# Reading a nanobody interface on an HMA domain

The surface covered by this binder is a helix and the neighboring strand of a bacterial HMA domain-containing protein. It mixes nonpolar and aromatic side chains with several charged ones. The binder is a nanobody of 118 residues, numbered sequentially along its chain rather than by an antibody scheme.

Target sequence: MKSFWQRTTLVLGLVLMSVSALPAQQAYKLRVDGLACPFCAYGVEKKLNAIKGVQRIEVDIATGIVTVTMAEGATLDEATAKQAVKDAGFTLRGFEPMPATHTP

Starting nanobody: EVQLVESGGGLVQAGGSLRLSCAASGSTEESDLQRWYRQAPGKQRELVASIDIYGNTDYVDSVKGRFTISRDNAENTLYLQMNSLKPEDTAVYYCWDAIIGKTISFYWGQGTQVTVSS

Predicted starting complex, target first:
Amino acid sequence: MKSFWQRTTLVLGLVLMSVSALPAQQAYKLRVDGLACPFCAYGVEKKLNAIKGVQRIEVDIATGIVTVTMAEGATLDEATAKQAVKDAGFTLRGFEPMPATHTP
Amino acid sequence: EVQLVESGGGLVQAGGSLRLSCAASGSTEESDLQRWYRQAPGKQRELVASIDIYGNTDYVDSVKGRFTISRDNAENTLYLQMNSLKPEDTAVYYCWDAIIGKTISFYWGQGTQVTVSS
Repeated sequence: MKSFWQRTTLVLGLVLMSVSALPAQQAYKLRVDGLACPFCAYGVEKKLNAIKGVQRIEVDIATGIVTVTMAEGATLDEATAKQAVKDAGFTLRGFEPMPATHTP
Repeated sequence: EVQLVESGGGLVQAGGSLRLSCAASGSTEESDLQRWYRQAPGKQRELVASIDIYGNTDYVDSVKGRFTISRDNAENTLYLQMNSLKPEDTAVYYCWDAIIGKTISFYWGQGTQVTVSS
């Protein structure tokens, strides 16, 4: 009869410090020359929508600012935006990421 | 903010019919142009039908005579009646809306699956 139980205490010192941040949608302001009419907005929208991950486009004709909101986890690079704007018949003059504050 | 929600998709036998709906919420502005698009697996998204504020419609050739776009302004809902469905109509269907206010904004729905079995 041998019942000696060897007690080995494993100190589990690993505290799982995973902090999961919700993915934010990235938005971009494009400054586009030549947007002079509502019909022009449809042309630039058509080319921007061909970019994978575009979810929303807002065109301010008075300022020539086009706001592009990407789907969750997608981004837009400047070269891709410049080419789409050029293909629509316009000129990209500015490209800047917007602050990531659009999590309603 | 405007949200577009499609419904009415599903599985249907070839030759059957489906009616898709797109309910717009949060919109206080009039739509300038509304469209249905579709995307089949491995293919680019294609225009299917459009309707303007005057009720003028246009269709891609492959659906002419089979599909009818319409809207109900009182219900703020866009429809696509799909008749004589074929297996090649299998796709995710998206509604799209161009709304003019202070800016011109373009919205996509999240899509509804249509599957046509032979």

At the start, the nanobody's CDR3 runs along the target's strand, pairing backbones with Ile57 and Val59, and reaches across to Pro38, Ala41, Tyr42 and Glu45 on the helix. CDR1 meets target Tyr42, while framework residues contact target Asn49, Gln55 and Arg56.

All structures and outcomes here come from computer prediction, not from measurement. Each trial makes one or more replacements in the reference, the best nanobody so far.

## Trial 1

Is the Thr103Ile variant predicted to bind more strongly? Yes, it appears to. In CDR3, Thr103 hydrogen-bonds to target Glu58 and lies against Glu58, Val59 and Asp60. Isoleucine has no hydroxyl for that bond but still rests on both acidic residues. Meanwhile, target Tyr42 gains a contact with binder Ile100 and loses its hydrogen bond with binder Asp32. Extra nonpolar bulk against the carbon portions of the acidic side chains may explain the gain. This variant becomes the reference.

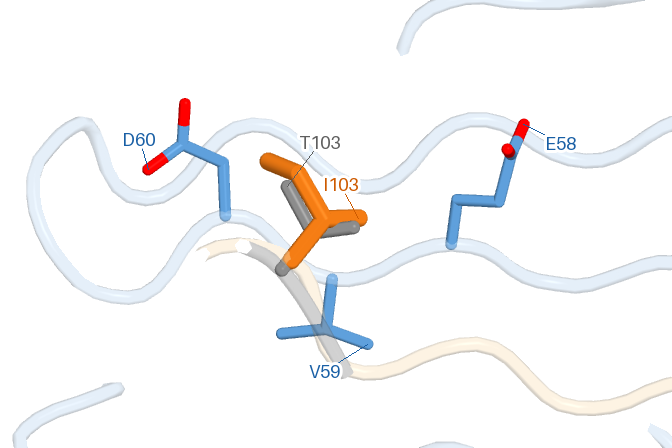
Thr103Ile, with the old side chain in gray, the new one in orange, and target Glu58, Val59 and Asp60 in blue. Dashes in these pictures mark polar contacts in a single prediction; the text counts only contacts that most of the models share.

## Trial 2

Is Phe106Leu a neutral change for predicted binding? No, it is highly detrimental. Phe106, in CDR3, sits between the target's helix and strand, touching Ala41, Tyr42, Glu45 and Ile57 and forming a backbone hydrogen bond with Ile57. With leucine, the nanobody cannot be placed reliably. Hydrophobicity alone seems insufficient here, and the replacement is dropped.

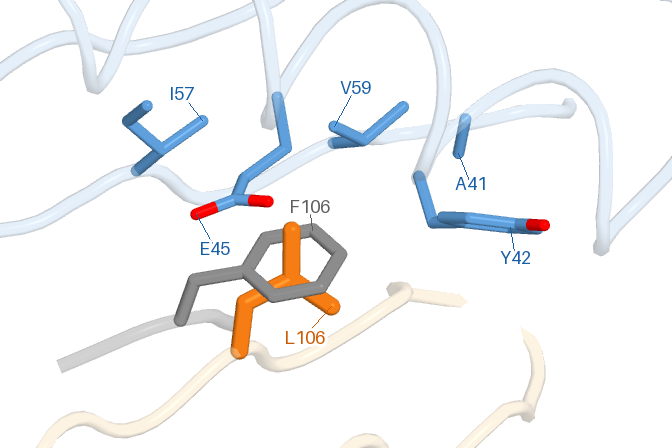
Phe106Leu among target Ala41, Tyr42, Glu45 and Ile57.

## Trial 3

Does Phe106Val damage modelled binding? It does, severely, and the reference stands. Again no dependable complex emerges. Valine is shorter still than leucine and probably cannot span the space between target Tyr42 and Ile57 as the flat ring does.

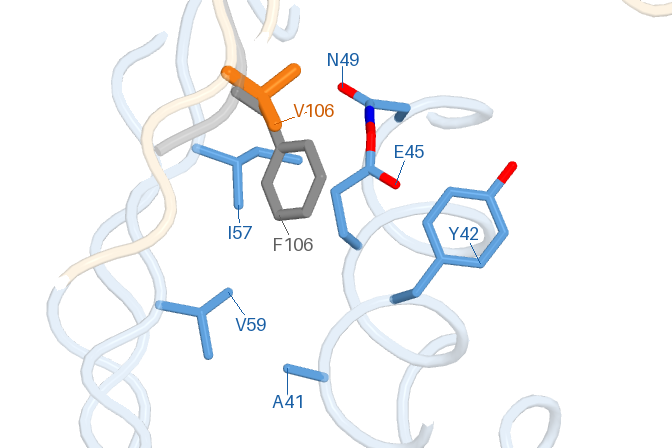
Phe106Val with target Ala41, Tyr42, Glu45 and Ile57.

## Trial 4

Might the Ile103Ala variant be expected to bind more poorly? Yes, poorer binding is expected. Alanine still touches target Glu58 and Asp60, but its methyl group presumably covers less of them. Binder Asp32 regains its bond to target Tyr42, while binder Trp108 loses a backbone hydrogen bond with target Gln55. Isoleucine stays.

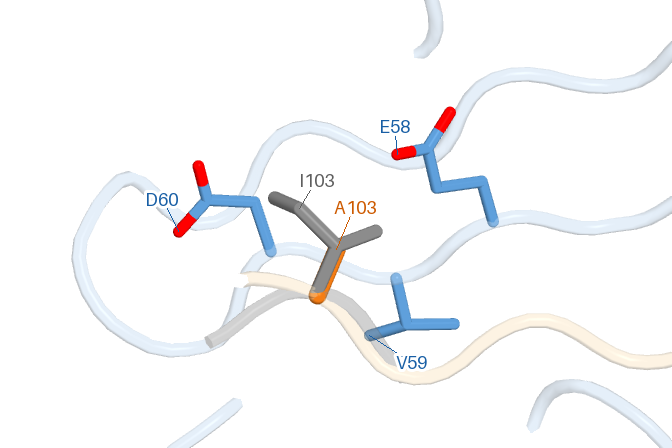
Ile103Ala beside target Glu58, Val59 and Asp60.

## Trial 5

Do Ile104Gly, Phe106Ser and Tyr107Leu together help or harm predicted binding? They harm it greatly, and none is kept. In the reference, Ile104 nestles against target Pro38, Ala41 and Ile61, Phe106 bridges helix and strand, and Tyr107 leans on target Arg56. Shrinking all three removes much of CDR3's contact surface, which may be why the variant has no trustworthy placement. Their separate effects are unresolved.

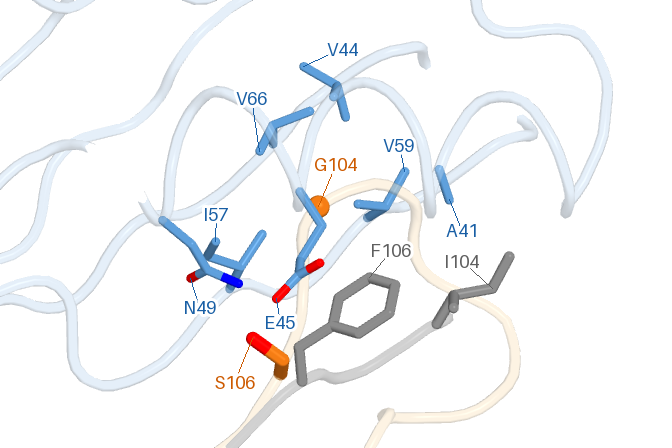
Phe106Ser and Ile104Gly, laid onto the reference pose, near target Ala41, Glu45, Ile57 and Val59.

## Trial 6

Is a variant with Leu33Trp, Ile100Val and Phe106His predicted to bind more strongly? No, it appears far weaker and is set aside. In the reference, Leu33 of CDR1 grazes target Tyr42 and Ile100 rests against it. The variant's position on the target is too uncertain to describe. Histidine's smaller, more polar ring is a plausible cause at 106, but the other replacements may contribute.

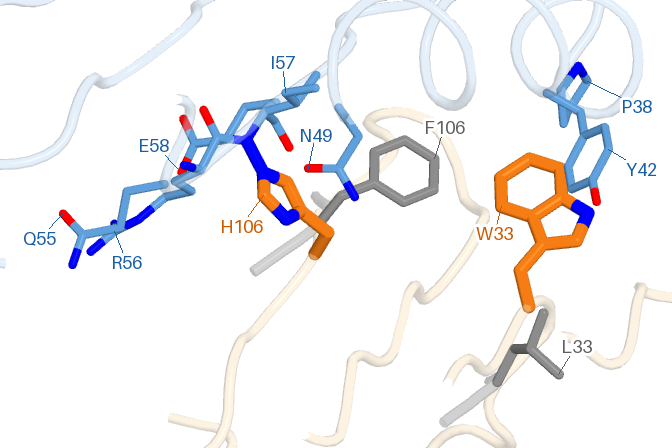
Phe106His and Leu33Trp with target Pro38, Tyr42, Asn49 and Ile57.

## Trial 7

Is Ile104Asp neutral in the prediction? No, it is very damaging, so Ile104 remains. Isoleucine occupies a nonpolar patch formed by target Pro38, Ala41 and Ile61, and its backbone pairs with target Val59. Aspartate yields no reliable complex, probably because it covers this patch poorly and its charge is costly to bury.

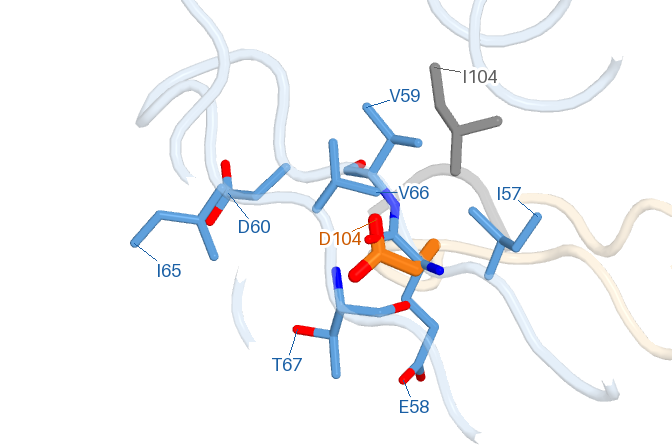
Ile104Asp, laid onto the reference pose, near target Glu58, Val59 and Asp60.

## Trial 8

Does Ser105Gly damage computed binding? It doesn't; binding improves greatly. Both serine and glycine only brush target Ile57 and Glu58, so the differences lie elsewhere. Binder Tyr107 gains a hydrogen bond to target Glu58. At target Tyr42, binder Asp32 restores its hydrogen bond and Leu33 makes closer contact, while Ile100 eases away. Glycine's small size and backbone freedom may let CDR3 settle better between its anchors at 104 and 106. This variant is the new reference.

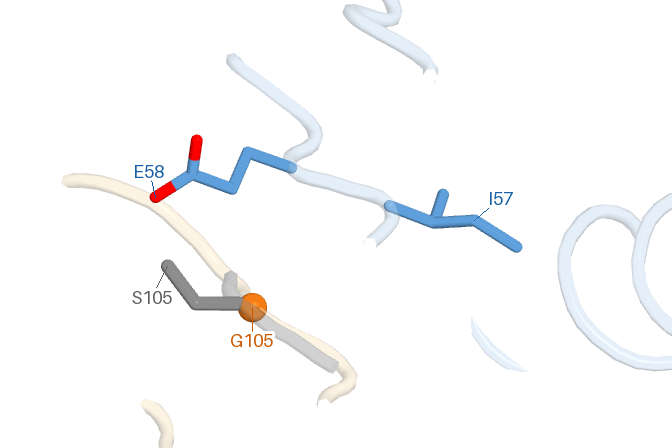
Ser105Gly opposite target Ile57 and Glu58.

## Trial 9

Might Leu33Tyr, Ile100Ser and Ile104Met together be expected to weaken binding? Yes, by a large margin, and they are discarded. Met104 keeps the backbone bond to target Val59 and the Ala41 contact, but trades Pro38 and Ile61 for Tyr42. That target tyrosine is only grazed by Tyr33 and loses its contacts with binder positions 96 and 100. Poorer packing along the helix is a likely reason, though no single replacement can be blamed.

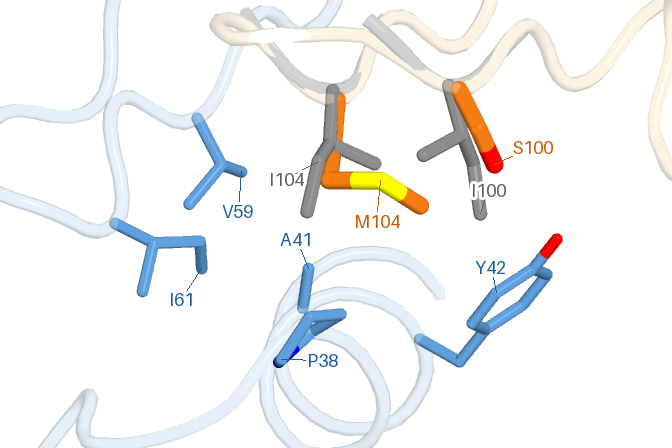
Ile104Met and Ile100Ser with target Pro38, Ala41, Tyr42 and Ile61.

## Trial 10

Does Leu33Ile help or harm modelled binding? Neither, really. Isoleucine lies against target Tyr42 as leucine does, although binder Trp96 loses contact with that ring. The two similar side chains seem interchangeable here, and the reference keeps leucine.

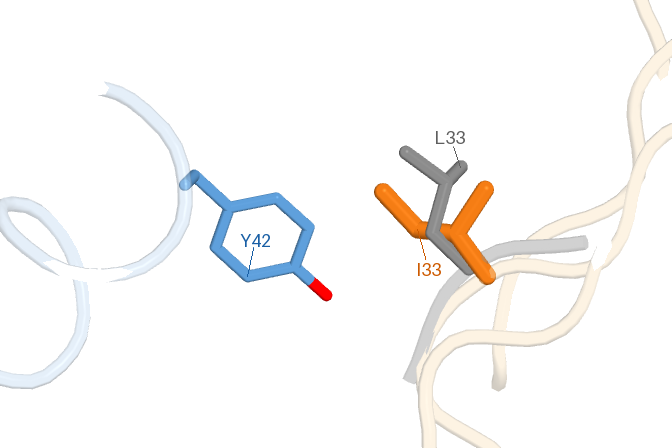
Leu33Ile next to target Tyr42.

## Trial 11

Is the Leu33Glu variant predicted to bind more strongly? No, it appears comparable, and the reference is unchanged. Glutamate makes only glancing contact with target Tyr42. Since both the looser contact and the new charge are tolerated, position 33 probably contributes little.

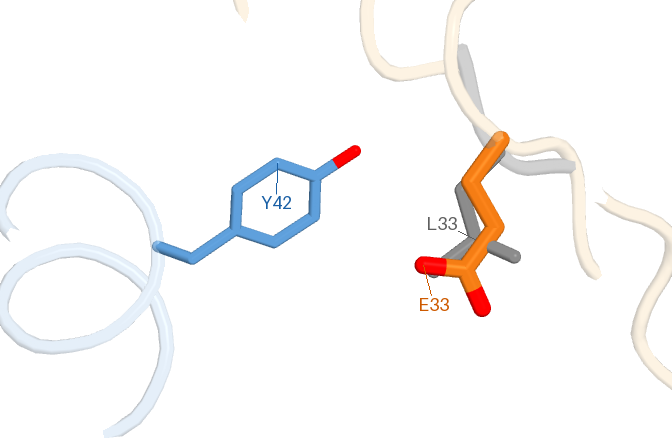
Leu33Glu next to target Tyr42.

## Trial 12

Are Glu30Pro, Ile53Lys and Ile103Val together neutral for predicted binding? No, they are detrimental, and the variant is not kept. Positions 30 in CDR1 and 53 in CDR2 make no lasting target contact before or after. Val103 touches target Val59 and Asp60, whereas isoleucine touches Glu58 and Asp60. Binder Asp32, Leu33 and Trp96 all lose their hold on target Tyr42. Proline might reshape CDR1, but this trial does not isolate it.

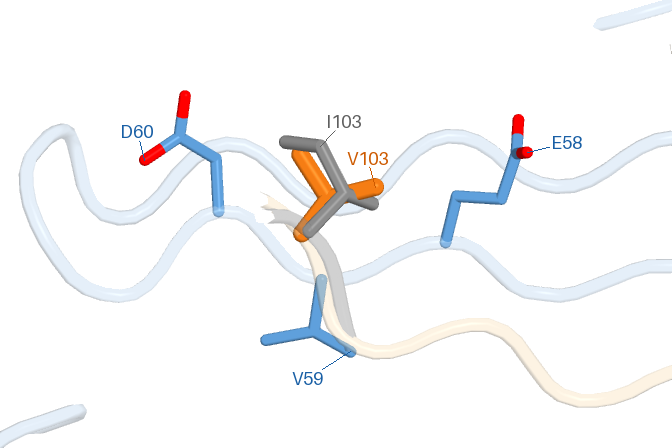
Ile103Val alongside target Glu58, Val59 and Asp60.

## Trial 13

Do Trp96Tyr, Ile103Arg and Phe106Gln together damage computed binding? They do, heavily, and none is carried forward. In the reference, Trp96 of CDR3 lies against target Tyr42 and Glu45 and hydrogen-bonds to Glu45. The variant has no credible placement, so whether Arg103 could pair with target Glu58 or Asp60 is unknown. Losing the ring at 106 might suffice, judging by the single replacements there.

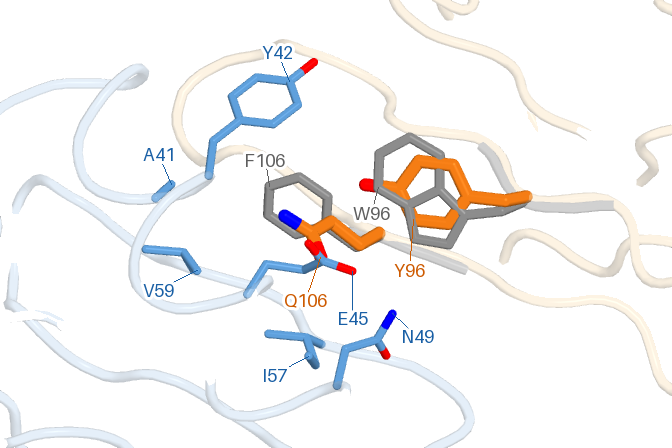
Phe106Gln and Trp96Tyr, laid onto the reference pose, with target Ala41, Tyr42, Glu45 and Ile57.

## Trial 14

Might the Ile104Thr variant be expected to bind more poorly? Yes, it should bind less well. Threonine retains the backbone bond with target Val59 and the contact with Ala41, but no longer reaches Pro38 or Ile61. It branches like isoleucine yet is shorter and more polar, which probably leaves the nonpolar patch partly uncovered. Ile104 is retained.

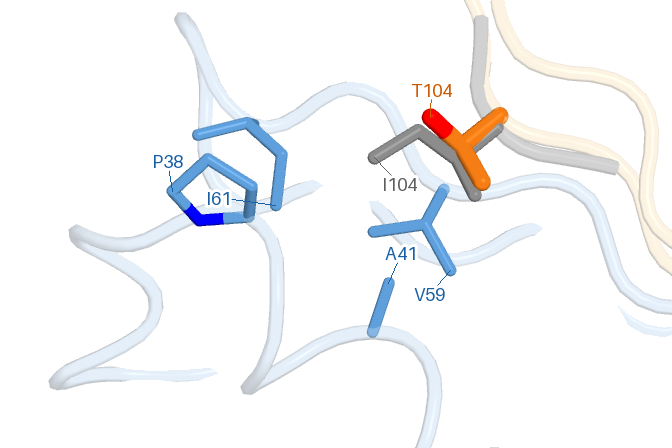
Ile104Thr facing target Pro38, Ala41, Val59 and Ile61.

## Trial 15

Do Leu33Ile, Ile100Asn and Phe106Tyr together help or harm predicted binding? They harm it considerably, and the reference stands. Tyr106 keeps phenylalanine's contacts with target Ala41, Glu45 and Ile57, but hydrogen-bonds to the backbone of Tyr42 instead of packing against that residue. Binder positions 32, 33, 96, 98 and 100 all lose touch with Tyr42. Leu33Ile alone is neutral, so suspicion falls on the other two replacements or the combination.

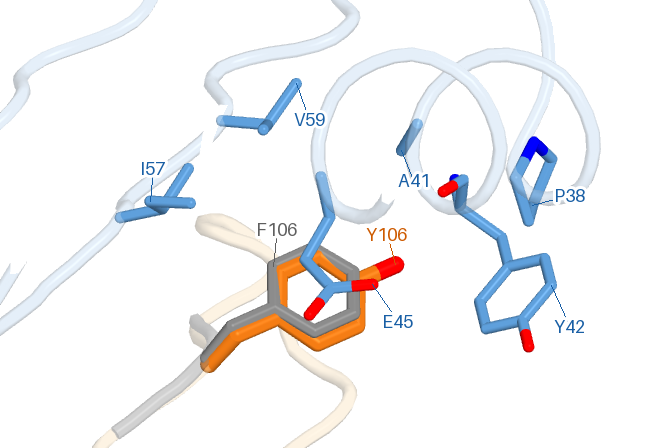
Phe106Tyr among target Ala41, Tyr42, Glu45 and Ile57.

## Trial 16

Is a variant with Ile53Lys, Trp96Met and Ile103Val predicted to bind more strongly? Yes, it appears to, and it becomes the reference. Lys53 stays clear of the target, and Val103 adds target Val59 to the Glu58 and Asp60 contacts. Met96 gives up tryptophan's contacts with target Tyr42 and Glu45, but binder Arg35 now forms a salt bridge with Glu45. Binder Arg45, in the framework, takes over from Trp108 in hydrogen-bonding to target Asn49 and also bonds to the backbone of target Val54.

Removing the bulky tryptophan may make room for these polar contacts. The other two replacements also appear in the poorer variant of trial 12, which hints at a role for Met96, but none of the three is tested alone.

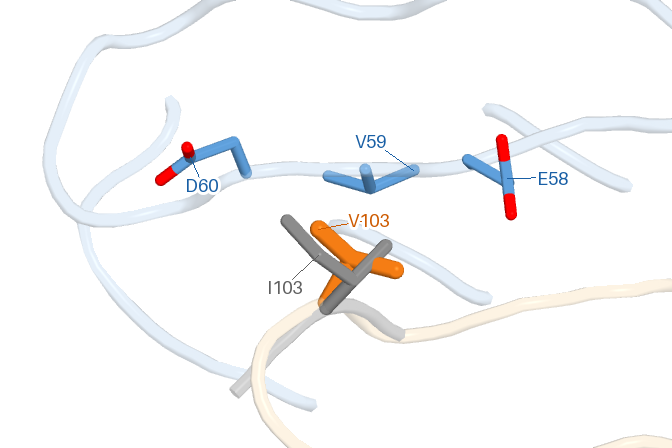
Ile103Val against target Glu58, Val59 and Asp60.

## Trial 17

Is Asp32Val neutral for modelled binding? No, it is strongly detrimental, so aspartate stays. Asp32, in CDR1, hydrogen-bonds to target Tyr42, whereas valine merely skims it. The salt bridge from binder Arg35 to target Glu45 also disappears. In this reference, aspartate may help hold CDR1 in position for both interactions.

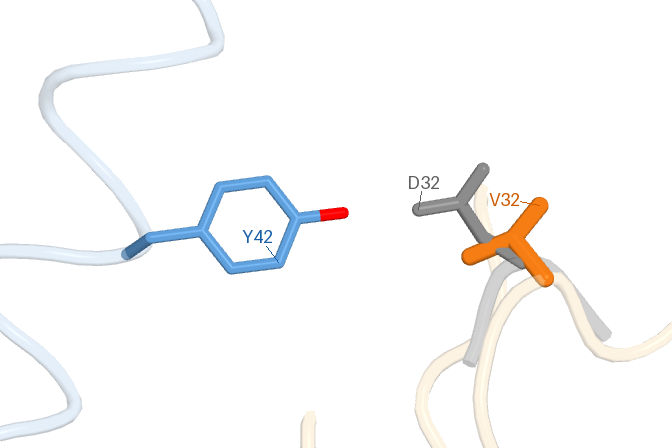
Asp32Val near target Tyr42.

## Trial 18

Does Phe106Tyr on its own damage predicted binding? It does, markedly, and it is rejected. Tyrosine preserves the backbone bond with target Ile57 and packs against Glu45 and Ile57, but loses Ala41 and Tyr42. Binder Val2, Asp32 and Val103 also lose interactions with target Arg56, Tyr42 and Val59, respectively. The site seems too snug for an added hydroxyl, which may shift the whole nanobody.

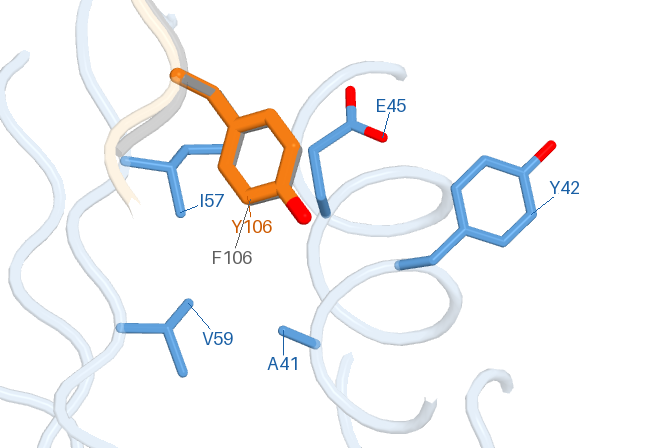
Phe106Tyr with target Ala41, Tyr42, Glu45 and Ile57.

## What this target wants

The best design overall comes from trial 16 and differs from the start by Ile53Lys, Trp96Met, Thr103Val and Ser105Gly. It is predicted to bind far better than the starting nanobody, with a confidently modelled interface.

Final nanobody: EVQLVESGGGLVQAGGSLRLSCAASGSTEESDLQRWYRQAPGKQRELVASIDKYGNTDYVDSVKGRFTISRDNAENTLYLQMNSLKPEDTAVYYCMDAIIGKVIGFYWGQGTQVTVSS

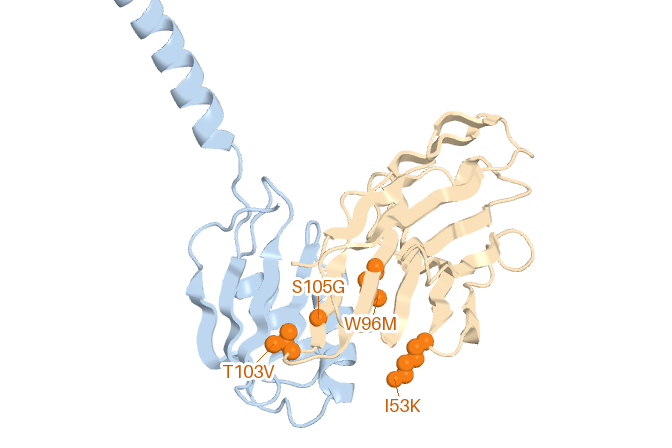
The final complex, with the target in pale blue, the binder in pale orange and side chains that differ from the start as orange spheres.

The predictions favor a CDR3 that pairs its backbone with target Ile57 and Val59 while setting nonpolar side chains against the helix. They favor phenylalanine at binder position 106, where even leucine and tyrosine fare far worse, and isoleucine at 104, against target Pro38 and Ala41. Glycine is preferred to serine between them. At 103, a branched nonpolar side chain suits the surface of target Glu58 and Asp60: isoleucine outperforms threonine and alanine, and valine serves in the best design.

Around this core, the predictions favor binder Asp32 as a hydrogen-bond partner for target Tyr42. The best design also pairs binder Arg35 with target Glu45, binder Arg45 with target Asn49, binder Tyr107 with target Glu58, and binder Glu1 with target Arg56, while binder Trp108 lies across helix and strand. These contacts are not tested individually. Binder position 33 tolerates isoleucine or glutamate, and 96 need not touch the target.

The changes the predictions argue against most are altering the ring at 106, putting a short polar or charged side chain at 104, and removing the hydrogen-bonding group at 32.